# Mutating a minibinder against a Rhizobacter ATPase

The target is an ATPase with chaperone activity from Rhizobacter sp., or possibly one domain of it: MYDHNQLEIPDAFAALYLSPGGNRPTATRAAVTARYEFCEDLANHLGEYARTQLHQFELSEAEVLLRCHAGLAGGAAGVNPGETGWVIHRLAEIEGWVCPELPALT

The starting design is a 91-residue minibinder: SEKEEILKELKEVVKNGDKEGFRELVIKFAVYQVKNGKFDKELIKELFAAAAYFFSKEEAIEYFKIRFGDNLDDDLLKELIKEFEKVKKSQ

Computed backbone of the complex, before any changes:
């Protein structure tokens, strides 16, 4: 049954929590929802930082996104490698920027 | 400094009982880590202790583990819980 007030988790985020074959969830819906909400909030809050980097330095939008990616990549902000990529793509979407190809994380 | 500003705002949200303001500060902490590229153990200790004003112990552990679990090693988590409990007792 559809719930008109239910927050939908984007397919690209939900895919982070499927088994390598794409067949099985690796976390509960509640856990995935909590991670999505955190990553979405993080992407939104990075916007001010990203715009400040753009305006204070002679950097392209792509260079700013790669710097934010580097800051996330070590896990210090609480996101894993898959979520790091998602957050940066979401940040680009929020800002109306074209997201560059991101470095692979392992 | 931004760390000092986060700590100042933390005192204000505790003073005002502002739970949503506290949740906002947890995200600002995450952004602070992106900017610095390092996990600030001192700052998370202050945040977790302040969580005692807004959450039960179990709620606070879950809230922070969901967000920062990979950075919360066993020794750090034990220390955080001890500080949380001190604050709970003072309530």
């Amino acid at each position: 049954m559809y719930d008109h007030n239910q927050l939908e988790i984007p397919d690209a985020f939900a895919a982070l929590y499927l088994s390598p074959g794409g067949n099985r969830p690796t976390a509960t819906r509640a856990a995935v929802t909590a991670r999505y909400e955190f990553c979405e909030d993080l992407a939104n809050h990075l916007g001010e930082y990203a715009r400040t980097q753009l305006h204070q330095f002679e950097l392209s939008e792509a260079e700013v996104l790669l710097r934010c990616h580097a800051g996330l990549a070590g896990g210090a902000a609480g996101v894993n490698p898959g979520e790091t990529g998602w957050v940066i793509h979401r940040l680009a979407e929020i800002e109306g920027w074209v997201c560059p190809e991101l470095p692979a994380l392992t | 400094s931004e760390k000092e500003e986060i700590l100042k705002e933390l005192k204000e949200v505790v003073k005002n009982g502002d739970k949503e303001g506290f949740r906002e500060l947890v995200i600002k902490f995450a952004v602070y880590q992106v900017k610095n590229g390092k996990f600030d153990k001192e700052l998370i200790k202050e945040l977790f202790a302040a969580a005692a004003y807004f959450f039960s112990k179990e709620e606070a552990i879950e809230y922070f583990k969901i967000r920062f679990g990979d950075n919360l090693d066993d020794d750090l988590l034990k220390e955080l819980i001890k500080e949380f409990e001190k604050v709970k007792k003072s309530q």

The target site combines a helical surface, including Ala34, Arg35, Phe38, Asp41, His45, Leu46, Tyr49, Gly71 and Leu72, with a loop of small residues: Gly75, Ala76, Ala77 and Gly78. The binder meets it with helix 2, helix 4 and a loop residue, Phe39.

Every structure and binding effect described here is a computational prediction, not a measurement. Each mutant is built from and compared with the best binder so far, called the reference.

## 1. Arg67Lys/Leu72Ile

If Arg67Lys/Leu72Ile is made, binding is predicted to be better. On helix 4, Lys67 keeps the arginine's contact with target Phe38 and adds a backbone hydrogen bond to target Arg35. Binder Asn71 also gains a hydrogen bond to the backbone of target Gly75. Loop position 72 has no steady target contact before or after, but could act indirectly, so neither mutation gets sole credit. Both enter the reference.

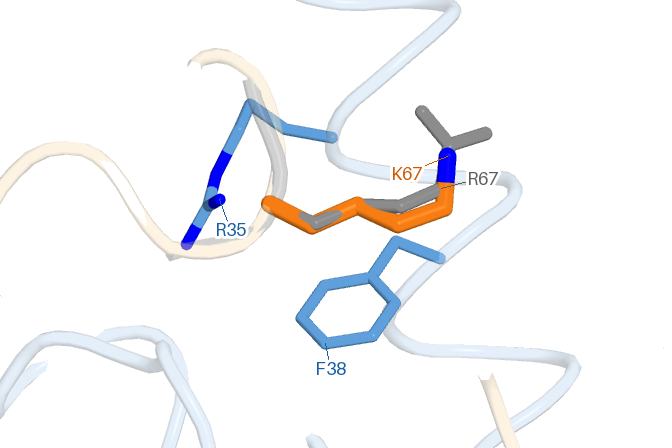
Arg67Lys beside target Arg35 and Phe38, with the old side chain gray, the new one orange and target residues blue. Throughout, dashed lines are the polar contacts of just the one model drawn; the description keeps to bonds found in a majority of the models.

## 2. Lys35Ala

Lys35Ala is predicted to stabilize the complex. This helix 2 position touches target Tyr49 with either side chain, but with alanine, binder Val31 and Val34 reach the tyrosine too, and binder Ala30 meets target Ala77. Removing a long, charged side chain probably lets the helix settle closer. Ala35 joins the reference.

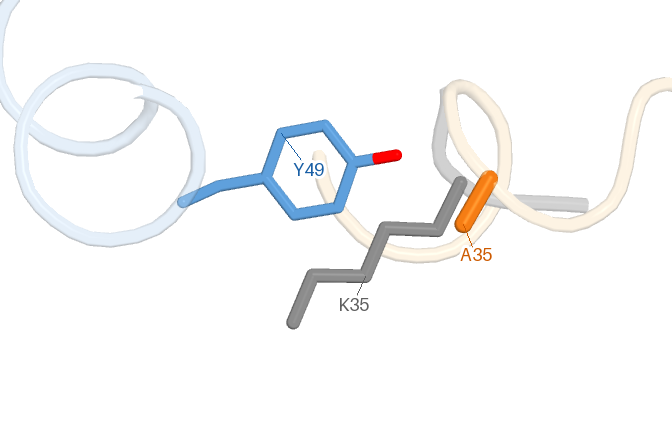
Lys35Ala beside target Tyr49.

## 3. Val31Leu

Predicted binding by the Val31Leu mutant trails the reference by a wide margin. Leucine still touches target His45 and Leu46, but both it and binder Val34 lose target Tyr49. The longer side chain may hold helix 2 away from the tyrosine, despite being hydrophobic like valine.

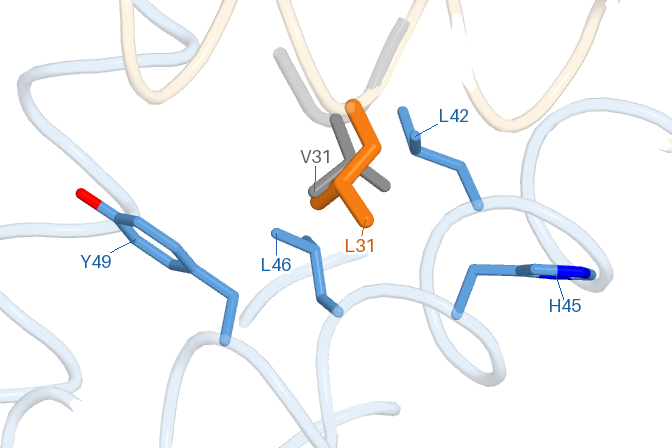
Val31Leu among target Leu42, His45, Leu46 and Tyr49.

## 4. Phe39Ser/Phe68Gln

With Phe39Ser/Phe68Gln, binding is expected to be far poorer. In the reference, Phe39 rests on target Ala76, while Phe68 on helix 4 lies against target Phe38, Ala77 and Gly78. Serine only grazes Ala76, glutamine only grazes Gly78, and binder Ala30 loses its contacts. Trading aromatic rings for smaller polar groups probably uncovers nonpolar surface, though each mutation's share is unknown.

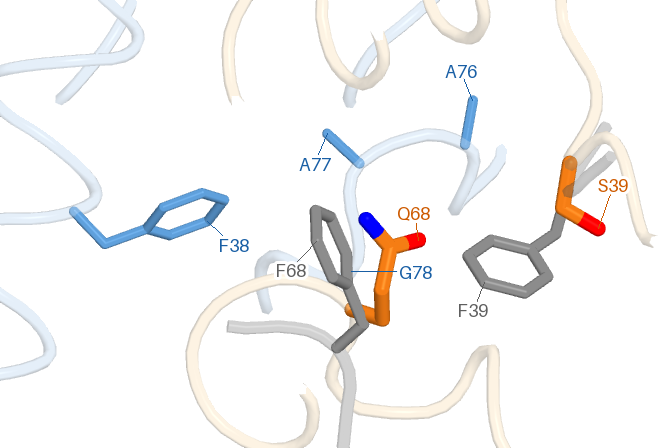
Phe39Ser and Phe68Gln with target Phe38, Ala76, Ala77 and Gly78.

## 5. Gln33Ala/Lys67Phe

Gln33Ala/Lys67Phe destabilizes the modelled complex. Ala33 on helix 2 still meets target Ala76 and Ala77, and Phe67 keeps the lysine's contacts with target Arg35 and Phe38. The losses lie elsewhere, including between binder Phe68 and target Phe38. The new ring might crowd its neighbour, but this pair does not isolate the cause.

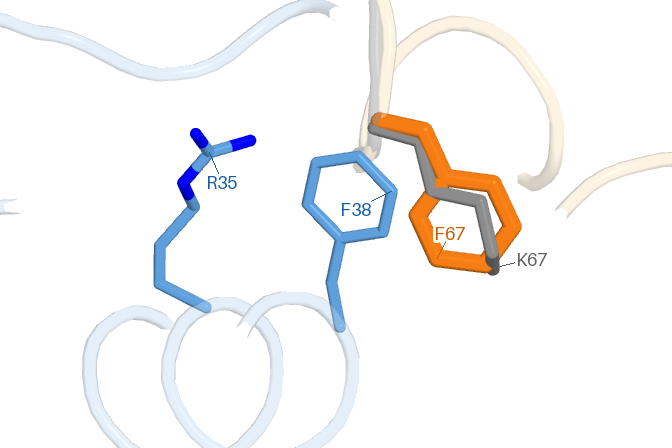
Lys67Phe beside target Arg35 and Phe38.

## 6. Gln33Thr

Computed binding by the Gln33Thr mutant resembles that of the reference. Threonine keeps the contacts with target Ala76 and Ala77, suggesting that glutamine's length is dispensable. Binder Asn71 gains a hydrogen bond to the target Ala76 backbone, perhaps offsetting some packing lost elsewhere. The reference keeps Gln33.

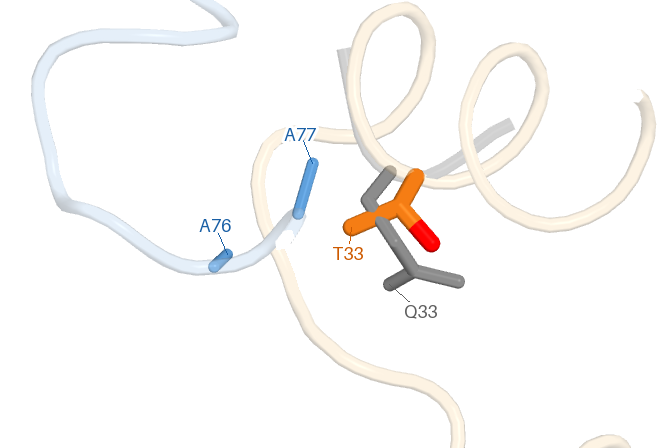
Gln33Thr beside target Ala76 and Ala77.

## 7. Val87Ala

If Val87Ala is made, binding is expected to be comparable. Neither side chain makes steady contact with the target from this spot on helix 5, which probably explains the indifference. The mutation is not kept.

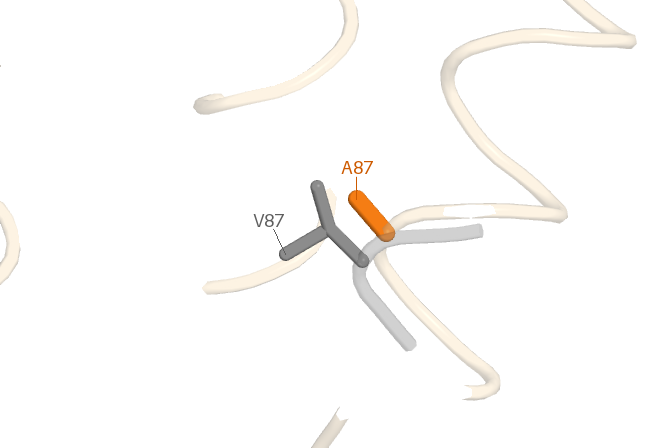
Val87Ala, with no target residue close enough to draw.

## 8. Gly37Ala

Gly37Ala leaves the predicted stability of the complex about unchanged. The loop glycine just brushes target Ala76, and alanine brushes target Gly71 as well. The added methyl group seems too peripheral to help, and some packing slips elsewhere without evident cost. Gly37 stays.

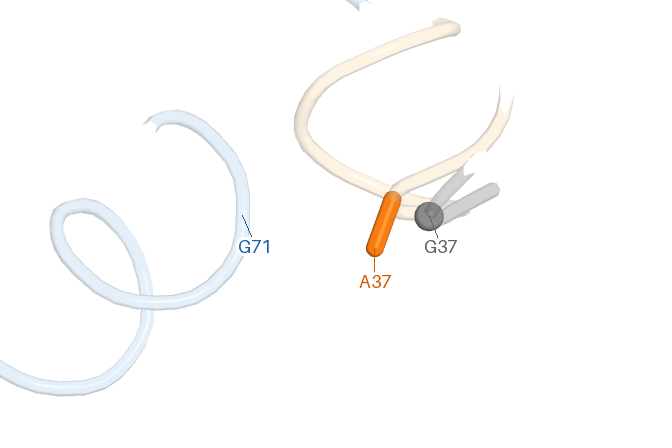
Gly37Ala near target Gly71.

## 9. Phe39Met

Predicted binding by the Phe39Met mutant falls behind the reference. Methionine only skims target Ala76, where the ring sat snugly, and binder Phe68 loses target Phe38. New contacts from binder Gln33 and Asn71 to Ala76 apparently do not compensate. A flexible chain may cover this small target residue less well than a flat ring.

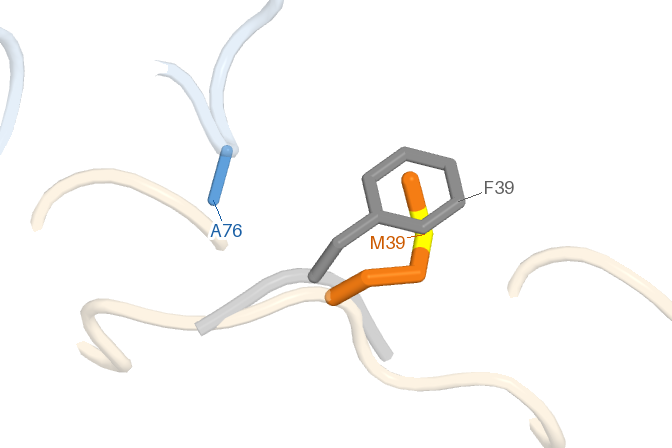
Phe39Met beside target Ala76.

## 10. Phe68Tyr

With Phe68Tyr, binding is predicted to be poorer. The ring leaves target Phe38, Ala77 and Gly78 for target Asn80 and Pro81, and binder Lys67 loses its backbone hydrogen bond to target Arg35. A buried hydroxyl needs a hydrogen-bond partner, which the original nonpolar niche may not offer.

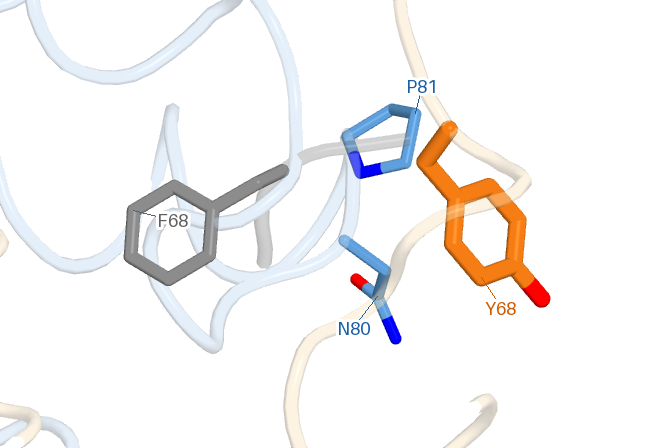
Phe68Tyr with target Asn80 and Pro81, the old binder laid onto the new pose.

## 11. Glu24Phe/Ala30Glu

Glu24Phe/Ala30Glu is predicted to destabilize the complex severely. The mutant cannot be placed reliably on the target, so only the old helix 2 contacts offer clues. Phenylalanine cannot reproduce Glu24's hydrogen bond to target His45, and glutamate would bring a charge to where Ala30 meets target Phe38 and Ala77. Either change could be responsible.

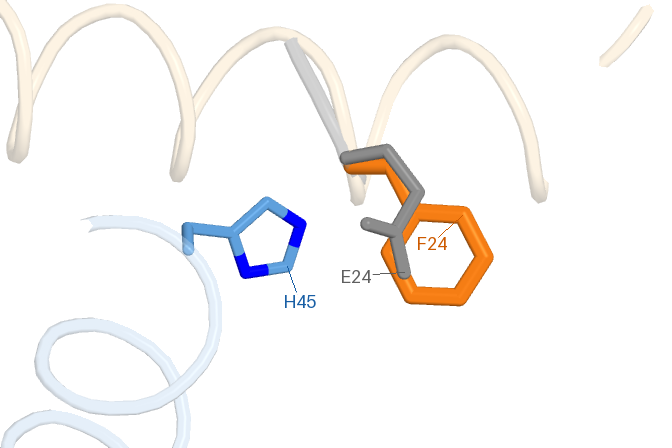
Glu24Phe near target His45, the mutant laid onto the earlier design's pose.

## 12. Ile27Ala/Ala30Met

Computed binding by the Ile27Ala/Ala30Met mutant falls far short of the reference, and no trustworthy bound arrangement emerges. Ile27 on helix 2 normally spans target Phe38, Asp41 and His45. Alanine would plausibly leave a gap there, while methionine could overfill Ala30's space by target Phe38 and Ala77.

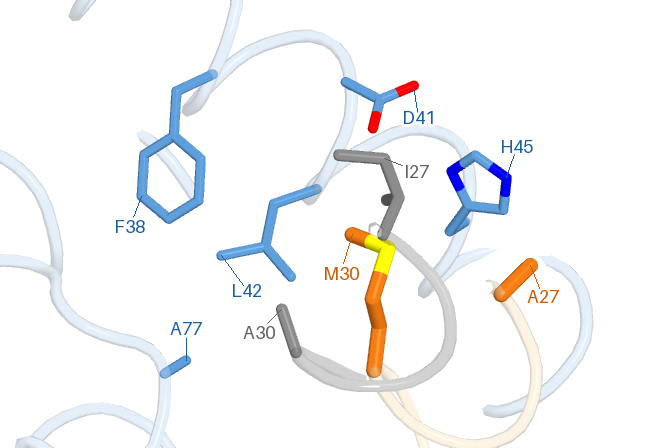
Ile27Ala and Ala30Met with target Phe38, Asp41, Leu42, His45 and Ala77.

## 13. Ile66Pro

If Ile66Pro is made, binding is expected to be much poorer. The backbone hydrogen bond to target Arg35 survives, but contact with target Ala34 goes, and binder Phe68 loses target Phe38 and Gly78. Proline lacks the amide hydrogen that helices rely on, so it probably distorts helix 4 and unseats that ring.

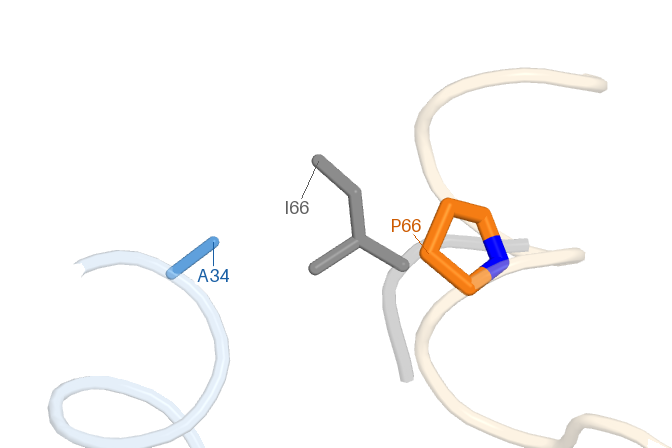
Ile66Pro beside target Ala34.

## 14. Ile27Leu/Phe68Leu

Ile27Leu/Phe68Leu greatly destabilizes the modelled complex. Leu27 retains isoleucine's partners, whereas Leu68 loses target Phe38 and scarcely reaches target Ala77 and Gly78. Binder Ala30 loses its contacts too. This points toward the missing ring, although a cost from Leu27 cannot be excluded.

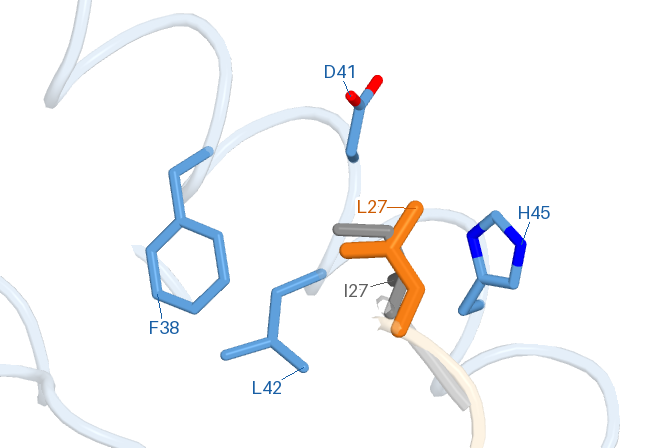
Ile27Leu among target Phe38, Asp41, Leu42 and His45.

## 15. Ile66Gln

Predicted binding by the Ile66Gln mutant is close to that of the reference. Like proline, glutamine gives up target Ala34 and keeps the backbone hydrogen bond to target Arg35. Glutamine suits a helix, however, which supports the idea that proline's cost comes from the backbone. The reference retains Ile66.

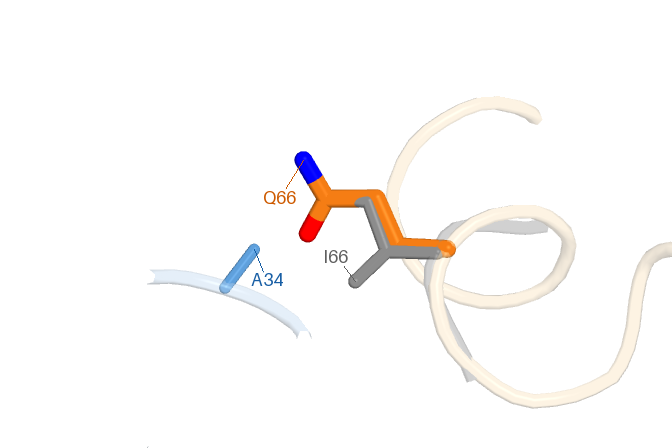
Ile66Gln beside target Ala34.

## 16. Ala30Thr/Phe39Tyr

With Ala30Thr/Phe39Tyr, binding is predicted to be far poorer. Thr30 keeps target Ala77 but swaps target Phe38 for Leu42, and Tyr39 leaves target Ala76 without finding another steady partner. On helix 4, Lys67 loses its hydrogen bond to target Arg35 and Phe68 loses target Phe38. Both mutations add bulk and a hydroxyl at nonpolar contacts, so either might upset the fit.

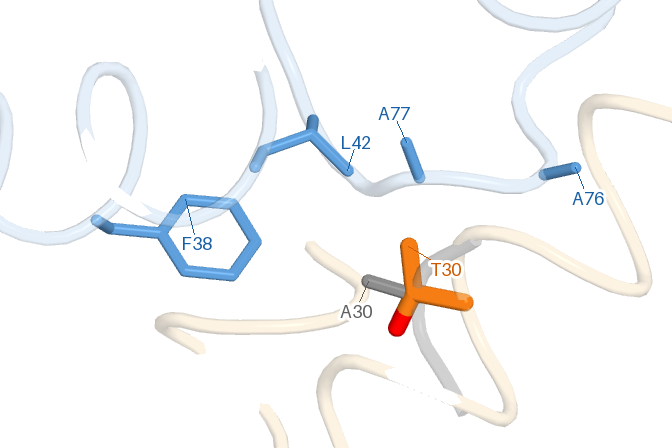
Ala30Thr with target Phe38, Leu42, Ala76 and Ala77.

## 17. Ile66Phe

Ile66Phe is predicted to destabilize the complex. The new residue keeps isoleucine's contacts and also leans against target Arg35. However, binder Lys67 loses its backbone hydrogen bond to that arginine, and binder Phe68 loses target Phe38. The bulky ring seems to gain contact at its neighbours' expense.

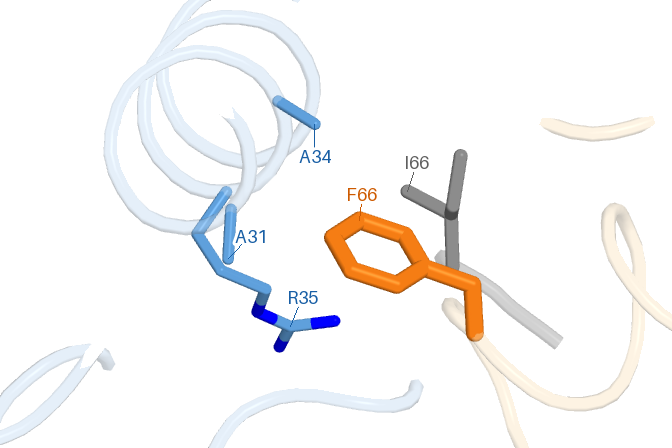
Ile66Phe with target Ala31, Ala34 and Arg35.

## 18. Phe68His

Modelled binding by the Phe68His mutant trails the reference. Like tyrosine, histidine leaves phenylalanine's niche for target Asn80 and Pro81. The binder shifts, and its Arg23 forms a salt bridge with target Asp41 while its Ile27, Ala30 and Val31 each lose some packing. Again, a more polar ring appears ill suited to the niche.

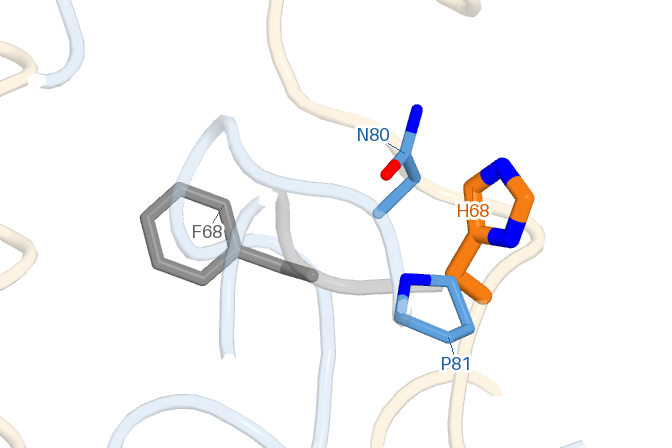
Phe68His with target Asn80 and Pro81, the old binder laid onto the new pose.

## 19. Ile27Met/Phe39Leu

If Ile27Met/Phe39Leu is made, binding is expected to be comparable. Met27 keeps target Phe38, Asp41 and His45 and also reaches target Leu42, while Leu39 has only a glancing contact with target Ala76. A gain at one position may balance a loss at the other, but neither is tested alone. Binder Phe68 also loses target Phe38, so that loss does not always signal a poorer design. The pair is not kept.

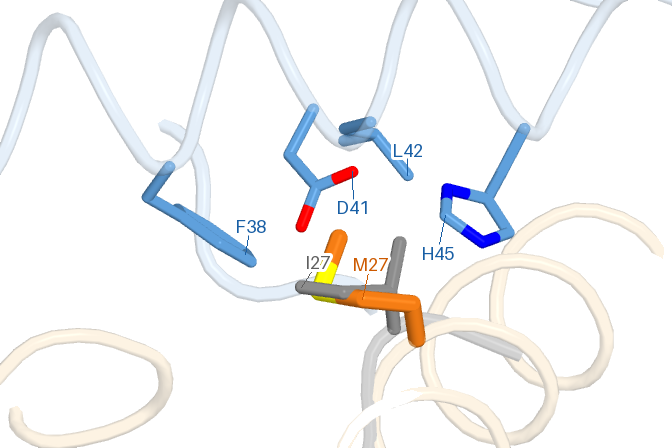
Ile27Met among target Phe38, Asp41, Leu42 and His45.

## The final design

The best design is mutant 2, carrying Arg67Lys/Leu72Ile and Lys35Ala. It is predicted to bind better than the start, and its interface is modelled with confidence.

Final sequence: SEKEEILKELKEVVKNGDKEGFRELVIKFAVYQVANGKFDKELIKELFAAAAYFFSKEEAIEYFKIKFGDNIDDDLLKELIKEFEKVKKSQ

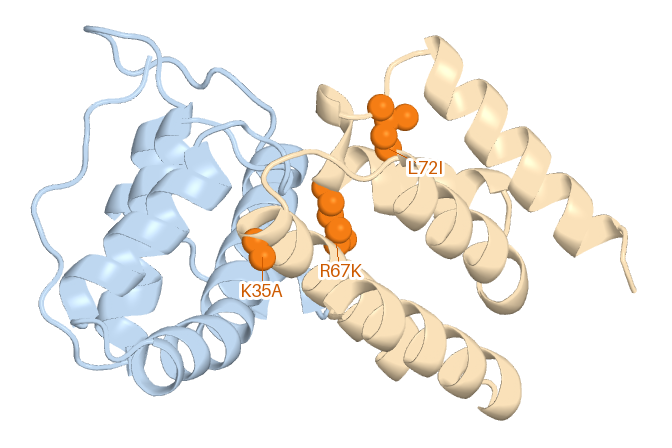
The whole final complex, target pale blue and binder pale orange, with side chains that differ from the start as orange spheres.

## What this target wants from a binder

The predictions favor a close, mostly nonpolar fit along binder helix 2. That means a sizeable hydrophobic residue at 27 against target Phe38 and His45, valines at 31 and 34 against target Leu46 and Tyr49, and alanine rather than lysine at 35. Even leucine appears too large at 31. Alanine is the safest choice at 30, although its replacements were all tested in pairs.

They also favor phenylalanine at binder position 68, between target Phe38 and the glycine- and alanine-rich loop, and at 39, over target Ala76. More polar rings fare worse at 68, as does methionine at 39, while leucine at 39 is tolerated alongside Met27.

Around this core, the favored design has hydrogen bonds from binder Glu24 to target His45, from binder Asn71 to the target Gly75 backbone, and backbone hydrogen bonds linking binder residues 66 and 67 to target Arg35. Binder positions 33, 37, 66 and 87 each accept a substitution with little predicted effect. The things to avoid are proline or a bulky ring at 66, extra bulk where helix 2 lies closest to the target, and polar groups in place of the interface phenylalanines.